Nanobody variants against a carbohydrate kinase PfkB domain-containing protein

The target is a carbohydrate kinase PfkB domain-containing protein, possibly a single domain of it. The surface that the nanobody covers has three parts: a loop running into a short strand, a largely hydrophobic helix face, and a stretch near the C terminus where two phenylalanines lie among acidic residues.

Target sequence: MEIKTIVIGDIFQCYCDDAGAEFKINIDINTAKVDSVGVGDLTIANLIAATKKAKKLFVNYLIDTKSESFFD

Starting nanobody: EVQLVESGGGLVKPGGSLRLSCAASGFVIEYFVVAWFRQAPGKEREFVSAILIDRSIKYADSVKGRFTISRDNAKNSLYLQMNSLRAEDTAVYYCAASNRPRSRYDFRYWGQGTLVTVSS

Co-folded model of the target and the binder:
């Protein structure tokens, strides 16, 4: 499963491609609510796996944008 | 619509305990820095405790060992257990959330506050 990430406005988007089944996992940066839009045949297992990976990538994104100075 | 609603404040004698609750709606609390602040009359709002994105926990020195912050992701709620209360803990307590705070003024979401009075 190839996963590419992009930030578009307030959306953290994961583009997922698994053997011709293309779909996007969108995470609203302001609420952390998750939505998915599929193209082609998706299995429930593939959607669950992709959603789990997208949430992990989102946490890493939030950590990388750094808030350490607040707690000096 | 995002809301944070605090509850559990009240009048308590020195040495007593209170548990504050903060119910969040409109956002998923698990993926935010969540914090308690307090403001005594005539003073600046001050930091009390926070749970960070990496799940580490921070406390202001004045409350360490007496206060415990916790979170229930299933209930989308934040808590503050306050023990060994002192008169100087008297304040309005605020729940706050942000995904990338750089300062105490950088929190995006705030509750209305709940009053805690510690008095004989």
């Amino acid at each position: 499963m190839e996963i590419k990430t992009i930030v578009i406005g307030d959306i953290f988007q994961c583009y997922c491609d698994d053997a011709g089944a293309e779909f996007k996992i969108n995470i609203d940066i302001n609420t952390a609510k998750v939505d998915s839009v599929g193209v082609g045949d998706l299995t429930i297992a593939n959607l669950i796996a992709a959603t789990k990976k997208a949430k992990k990538l989102f946490v890493n994104y939030l950590i990388d944008t750094k808030s350490e100075s607040f707690f000096d | 619509e995002v809301q944070l609603v605090e509850s559990g404040g009240g009048l308590v004698k020195p040495g007593g305990s209170l548990r504050l609750s903060c119910a969040a709606s409109g956002f998923v609390i698990e993926y935010f820095v969540v914090a308690w602040f307090r403001q005594a009359p005539g003073k600046e709002r001050e930091f009390v405790s926070a749970i960070l994105i990496d799940r580490s926990i921070k406390y202001a020195d004045s409350v360490k060992g007496r206060f415990t912050i916790s979170r229930d992701n299933a209930k989308n709620s934040l808590y503050l257990q306050m023990n060994s209360l002192r008169a100087e803990d008297t304040a309005v307590y605020y729940c706050a959330a942000s995904n990338r705070p750089r300062s105490r003024y950088d929190f995006r979401y705030w509750g209305q506050g709940t009053l805690v009075t510690v008095s004989s």

All structures here are predictions, and the binding outcomes are computed from them rather than measured. Residues are numbered sequentially along each chain, not by an antibody scheme. Every replacement is in the nanobody, whose binding loops are CDR1, CDR2 and CDR3. Each variant is built on the best design so far and compared with it.

Problem: In CDR1, V28 makes a backbone hydrogen bond with target T31 and touches target A32 and K33, while Y31 rests on target A32, K55 and V59. What do V28E and Y31D do together?

Solution: The variant scores below the starting design and is dropped. It has no reliable modelled position on the target. Two carboxylates probably substitute poorly for nonpolar packing, even with lysines nearby.

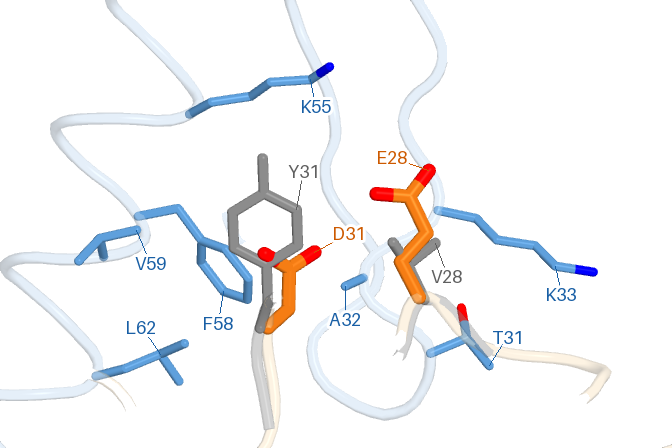
V28E and Y31D laid onto the earlier pose, with old side chains gray, new ones orange, and target residues including T31, A32, K55 and V59 blue. Each close-up shows one of several predicted models, with close polar atoms joined by dashes; a bond that most other predictions lack is treated as absent in the text.

Problem: V33 in CDR1 grazes target F71, and F107 in CDR3 lies against target F70. How does V33T with F107M fare?

Solution: The pair is favored by the calculation and carried forward. Both new side chains only brush target F70, and binder P101 loses contact with target S67, so the contacts do not explain the gain.

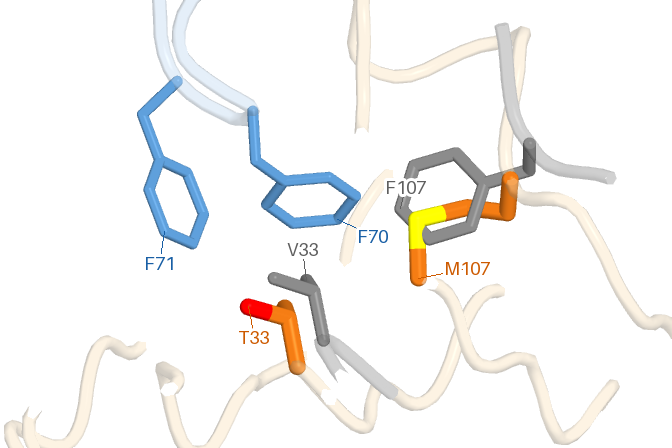
V33T and F107M beside target F70 and F71.

Problem: D54 in CDR2 makes only marginal contact with target I63. What follows from D54A?

Solution: This replacement is expected to help, and it is kept. A54 settles against target I63, the backbones of binder I53 and A54 hydrogen bond to target E68, and binder P101 regains target S67. Removing a negative charge plausibly lets CDR2 approach the glutamate.

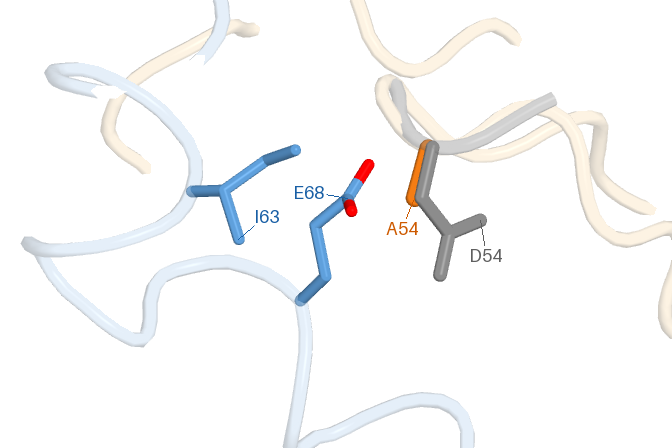
D54A with target I63 and E68.

Problem: L52 in CDR2 sits against target E68 and F71. What is the effect of L52K?

Solution: It is predicted to be harmless but no improvement, so leucine stays. Lysine keeps both contacts and adds a salt bridge to target D72. Its hydrocarbon stem may stand in for leucine, while the bridge perhaps only repays the cost of drawing the charges out of water.

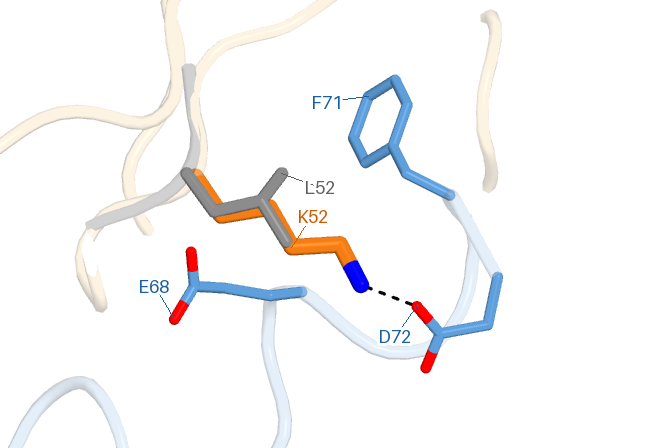
L52K with target E68, F71 and D72.

Problem: F27 in CDR1 touches target T31. I53 in CDR2 contacts target L62 and E68, bonding to the latter through its backbone, and Y109 in CDR3 hydrogen bonds to the backbone of target N30. What happens with F27Y, I53T and Y109F?

Solution: The variant scores far below the best design so far and is discarded. No dependable arrangement of the complex emerges. Threonine offers the helix less hydrophobic surface, and phenylalanine lacks tyrosine's hydrogen-bonding hydroxyl. Either could matter, but the three effects cannot be separated.

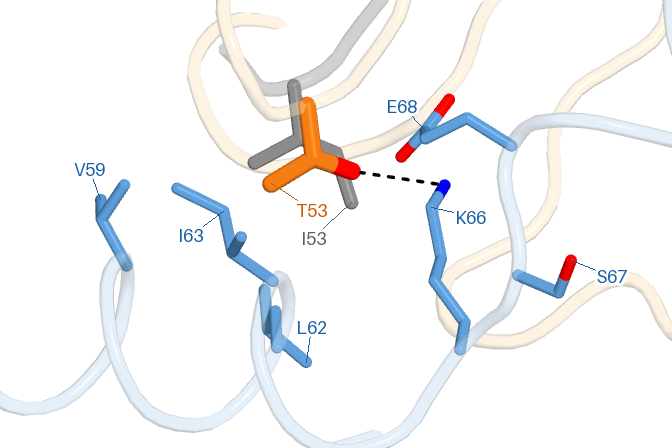
I53T near target L62, I63 and E68.

Problem: R108 in CDR3 leans on target N30 in the loop. How does R108Q compare?

Solution: Glutamine is computed to be favorable and joins the design. It hardly reaches target N30 in this model, so no new contact accounts for the result.

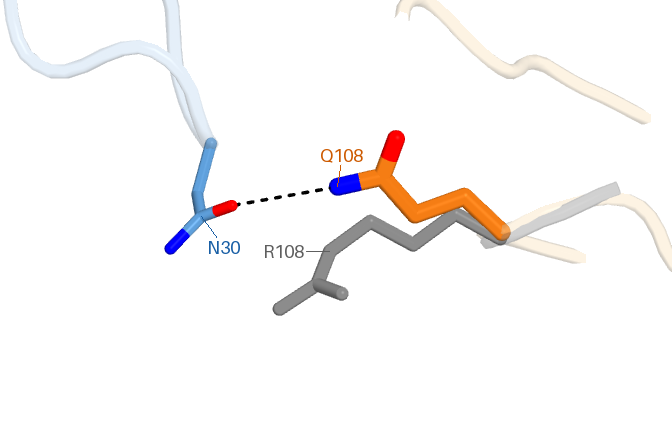
R108Q beside target N30.

Problem: Binder F27 touches target T31, while binder T33 now hydrogen bonds to target E68 and meets F71. Binder A54 contacts target I63 and bonds to E68 through its backbone. What comes of F27M, T33I and A54S?

Solution: The variant scores above the best design so far, and all three replacements are retained. M27 still touches target T31, I33 lies against target E68 and F71, and S54 exchanges the contact with target I63 for a second hydrogen bond to E68. Elsewhere, binder F32 gains target N30 and binder R104 bonds to the backbone of target D72, while binder I53 stops packing against target E68. The serine hydroxyl may take over the bond that threonine gives up, though no single replacement can be credited.

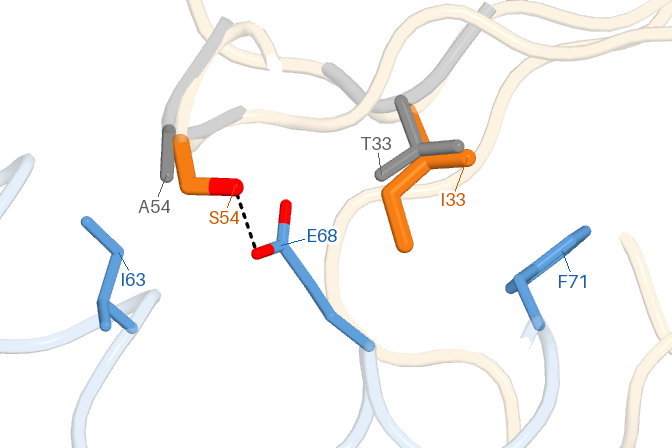
T33I and A54S with target I63, E68 and F71.

Problem: Y31 in CDR1 spans target A32 on the strand and K55, F58 and V59 on the helix. What does Y31I do?

Solution: It is strongly disfavored by the calculation, and tyrosine stays. The nanobody can no longer be placed with confidence. Isoleucine is hydrophobic too, so the position probably needs the reach and flat face of the ring.

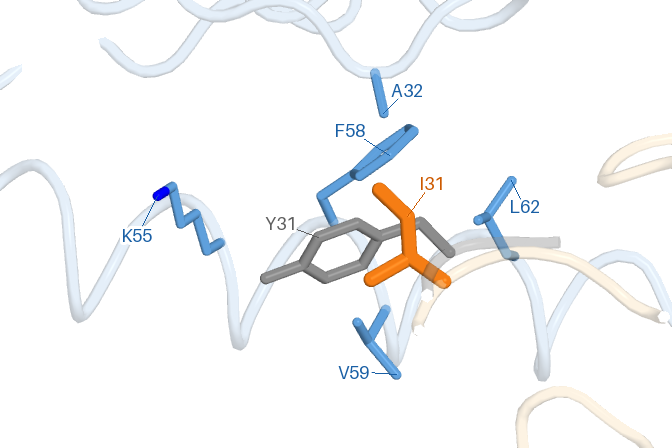
Y31I among target A32, K55, F58 and V59.

Problem: R102 in CDR3 just skims target F70. How does R102H fare?

Solution: The two designs score about level, and arginine remains. Histidine makes the same faint contact, while binder P101 gains a backbone hydrogen bond to target S67. Position 102 seems to contribute little with either side chain.

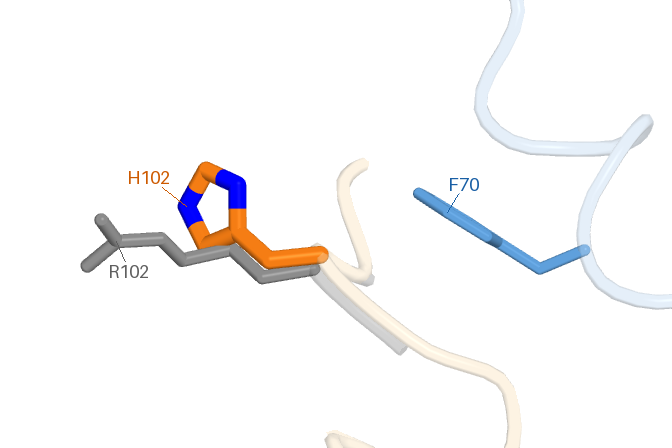
R102H beside target F70.

Problem: P101 in CDR3 rests against target S67. What is the result of P101N?

Solution: The replacement is computed to be neutral and is not adopted. N101 touches target S67 and F70 and forms a backbone hydrogen bond to S67, which binder I33 and N99 also reach. However, binder K58 and R104 lose their links to target D72, and binder Q108 loses a hydrogen bond it has by now formed with target N30. The gains and losses may cancel.

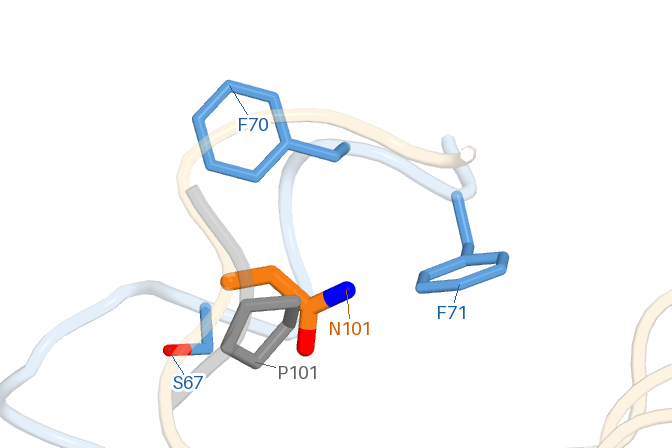
P101N with target S67, F70 and F71.

Problem: In CDR2, I53 covers target L62 and I63, and both it and S54 hydrogen bond to target E68. Binder Y109 bonds to the backbone of target N30. What do I53K, S54K and Y109H do?

Solution: Together they are predicted to be very harmful, and none is kept. The modelled placement is too uncertain to give contacts. Lysines might seem suited to a nearby glutamate, but one would put charge on a hydrophobic patch and the other may crowd the loop. Histidine could also fall short of the bond that tyrosine makes.

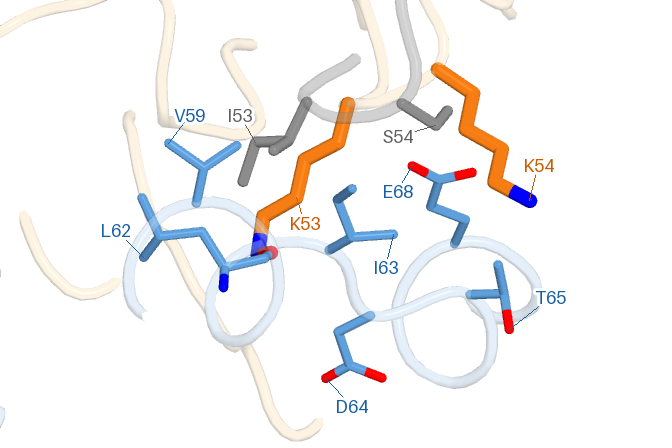
I53K and S54K near target L62, I63, D64 and E68.

Problem: I33 in CDR1 lies against target E68 and F71. What changes with I33V?

Solution: The calculation favors neither, so isoleucine stays. Valine holds both contacts. Binder N99 gains a backbone hydrogen bond to target S67, while binder K58 and Q108 lose their links to target D72 and N30, respectively. The extra carbon of isoleucine appears dispensable.

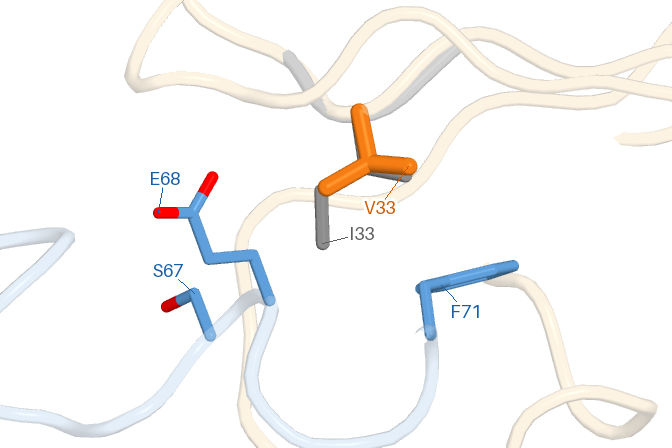
I33V with target S67, E68 and F71.

Problem: In CDR2, L52 contacts target E68 and F71, and I53 contacts target L62 and I63 while its backbone bonds to E68. How does L52S with I53V compare?

Solution: The pair is expected to hurt greatly and is set aside. S52 hydrogen bonds to target E68 and still meets F71, while V53 keeps target L62 and the backbone bond but loses I63. Binder F47, K58 and R104 lose contacts with target F71, D72 and F70, respectively. New contacts appear from binder V28 to target K33 and from binder I33 and F37 to target F70. Shrinking two adjacent hydrophobic side chains probably costs more than these additions return.

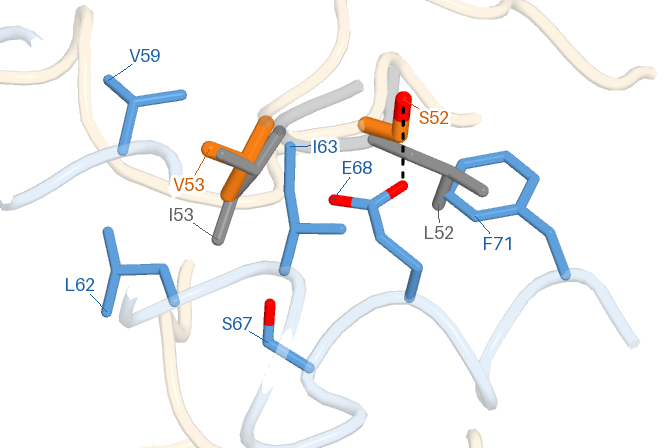
L52S and I53V with target L62, I63, E68 and F71.

Problem: Q108 in CDR3 hydrogen bonds to target N30. What follows from Q108V?

Solution: Valine scores below glutamine, which stays. It makes no consistent contact with the target, and binder M107 loses target F71, although binder P101 gains a backbone bond to target S67. The likely cause is that a short nonpolar side chain cannot replace the amide's hydrogen bond.

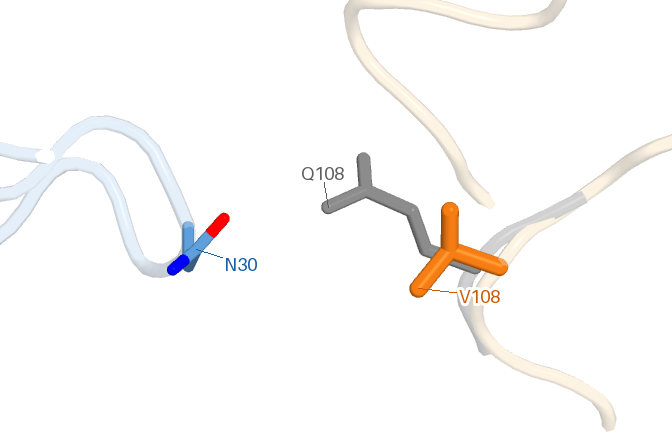
Q108V beside target N30.

Problem: Binder I33 still contacts target E68 and F71 from CDR1. What is the effect of I33Y?

Solution: It is computed to be highly unfavorable and is not carried forward. Tyrosine reaches target F70 and F71 but leaves E68. Binder Y31, F32 and A50 lose target F58, N30 and F71, respectively, even as binder V28 gains target K33 and binder P101 and R104 pack against target F70. The ring seems too bulky for a site that accepts valine, threonine and isoleucine, and may push its neighbours out of place.

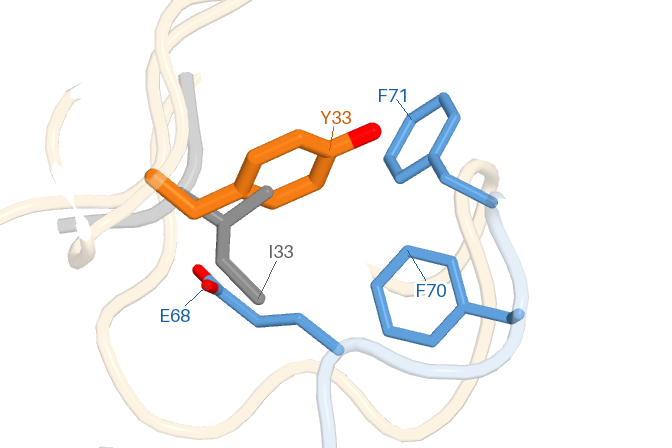
I33Y with target E68, F70 and F71.

Problem: In CDR1, Y31 touches target A32, K55, F58 and V59, and F32 lies on target N30 and T31. What happens with Y31I and F32W?

Solution: This variant scores far below the best design so far and is dropped. Its position on the target is unresolved. Y31I alone carries a large predicted penalty, so tryptophan evidently fails to rescue it, and its own effect is unknown.

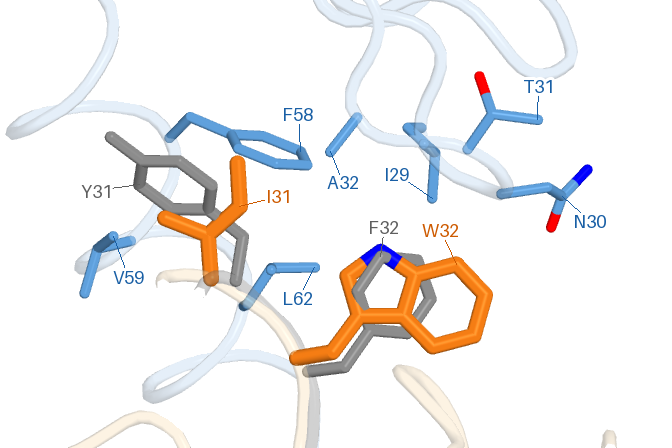
Y31I and F32W near target N30, T31, A32, F58 and V59.

Problem: Binder Y31 bridges the target's strand and helix. In CDR3, R100 forms a salt bridge with target D10, touches I29 and hydrogen bonds to N30, while S103 grazes target F70. What do Y31M, R100S and S103G do?

Solution: The calculation heavily disfavors the combination, and it is not kept. There is no trustworthy model of its contacts. Loss of the ring fits the other results at position 31, but removing arginine's interactions or loosening the loop with glycine could also contribute.

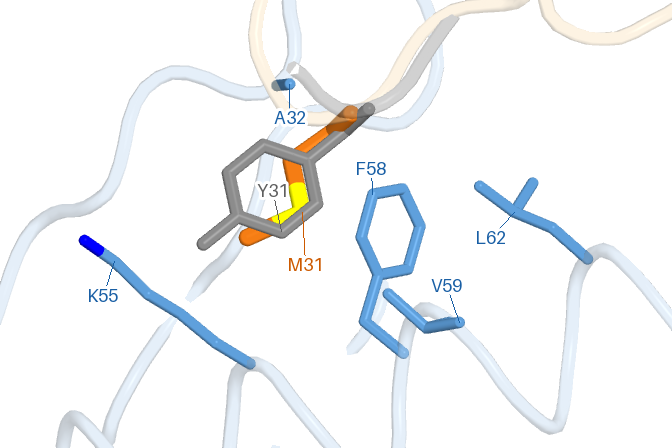
Y31M among target A32, K55, F58 and V59.

The best design overall carries F27M, V33I, D54S, F107M and R108Q relative to the start. It scores far above the starting design, and its interface is predicted with confidence.

Final nanobody: EVQLVESGGGLVKPGGSLRLSCAASGMVIEYFIVAWFRQAPGKEREFVSAILISRSIKYADSVKGRFTISRDNAKNSLYLQMNSLRAEDTAVYYCAASNRPRSRYDMQYWGQGTLVTVSS

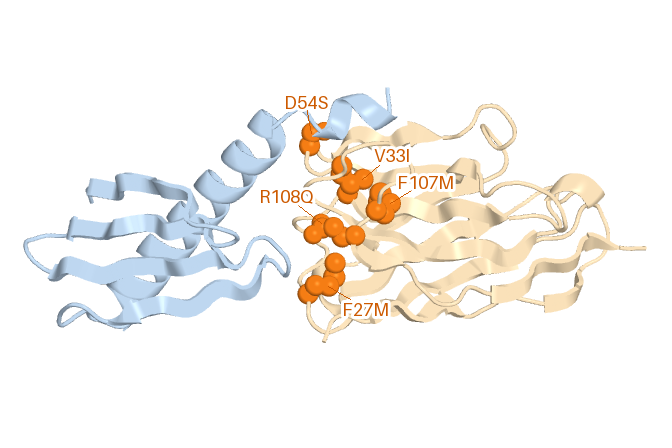
The whole final complex, with the target pale blue, the binder pale orange and the side chains that differ from the start as orange spheres.

Along the target's loop and strand, the predictions favor keeping binder Y31, whose ring links target A32 to the helix at K55, F58 and V59. Every variant lacking it scores lower, although only isoleucine is tested alone. Binder V28 supplies a backbone bond to target T31, and binder R100, Q108 and Y109 hydrogen bond to target N30, with R100 also pairing with target D10. At position 108, glutamine is favored over both arginine and valine.

Over target L62, I63, E68 and F71, the predictions favor substantial aliphatic side chains in CDR2: isoleucine at binder position 53, and leucine or the long stem of lysine at 52. They favor a small uncharged residue at 54, alanine or serine, where the backbone bonds to target E68, and a compact branched one at 33, such as isoleucine or valine. Binder positions 101 and 102 tolerate the replacements tried. The changes to avoid, by these predictions, are removing the ring at 31, placing a ring at 33, leaving an acid at 54, and combinations that shrink the hydrophobic pair at 52 and 53 or make 53 polar.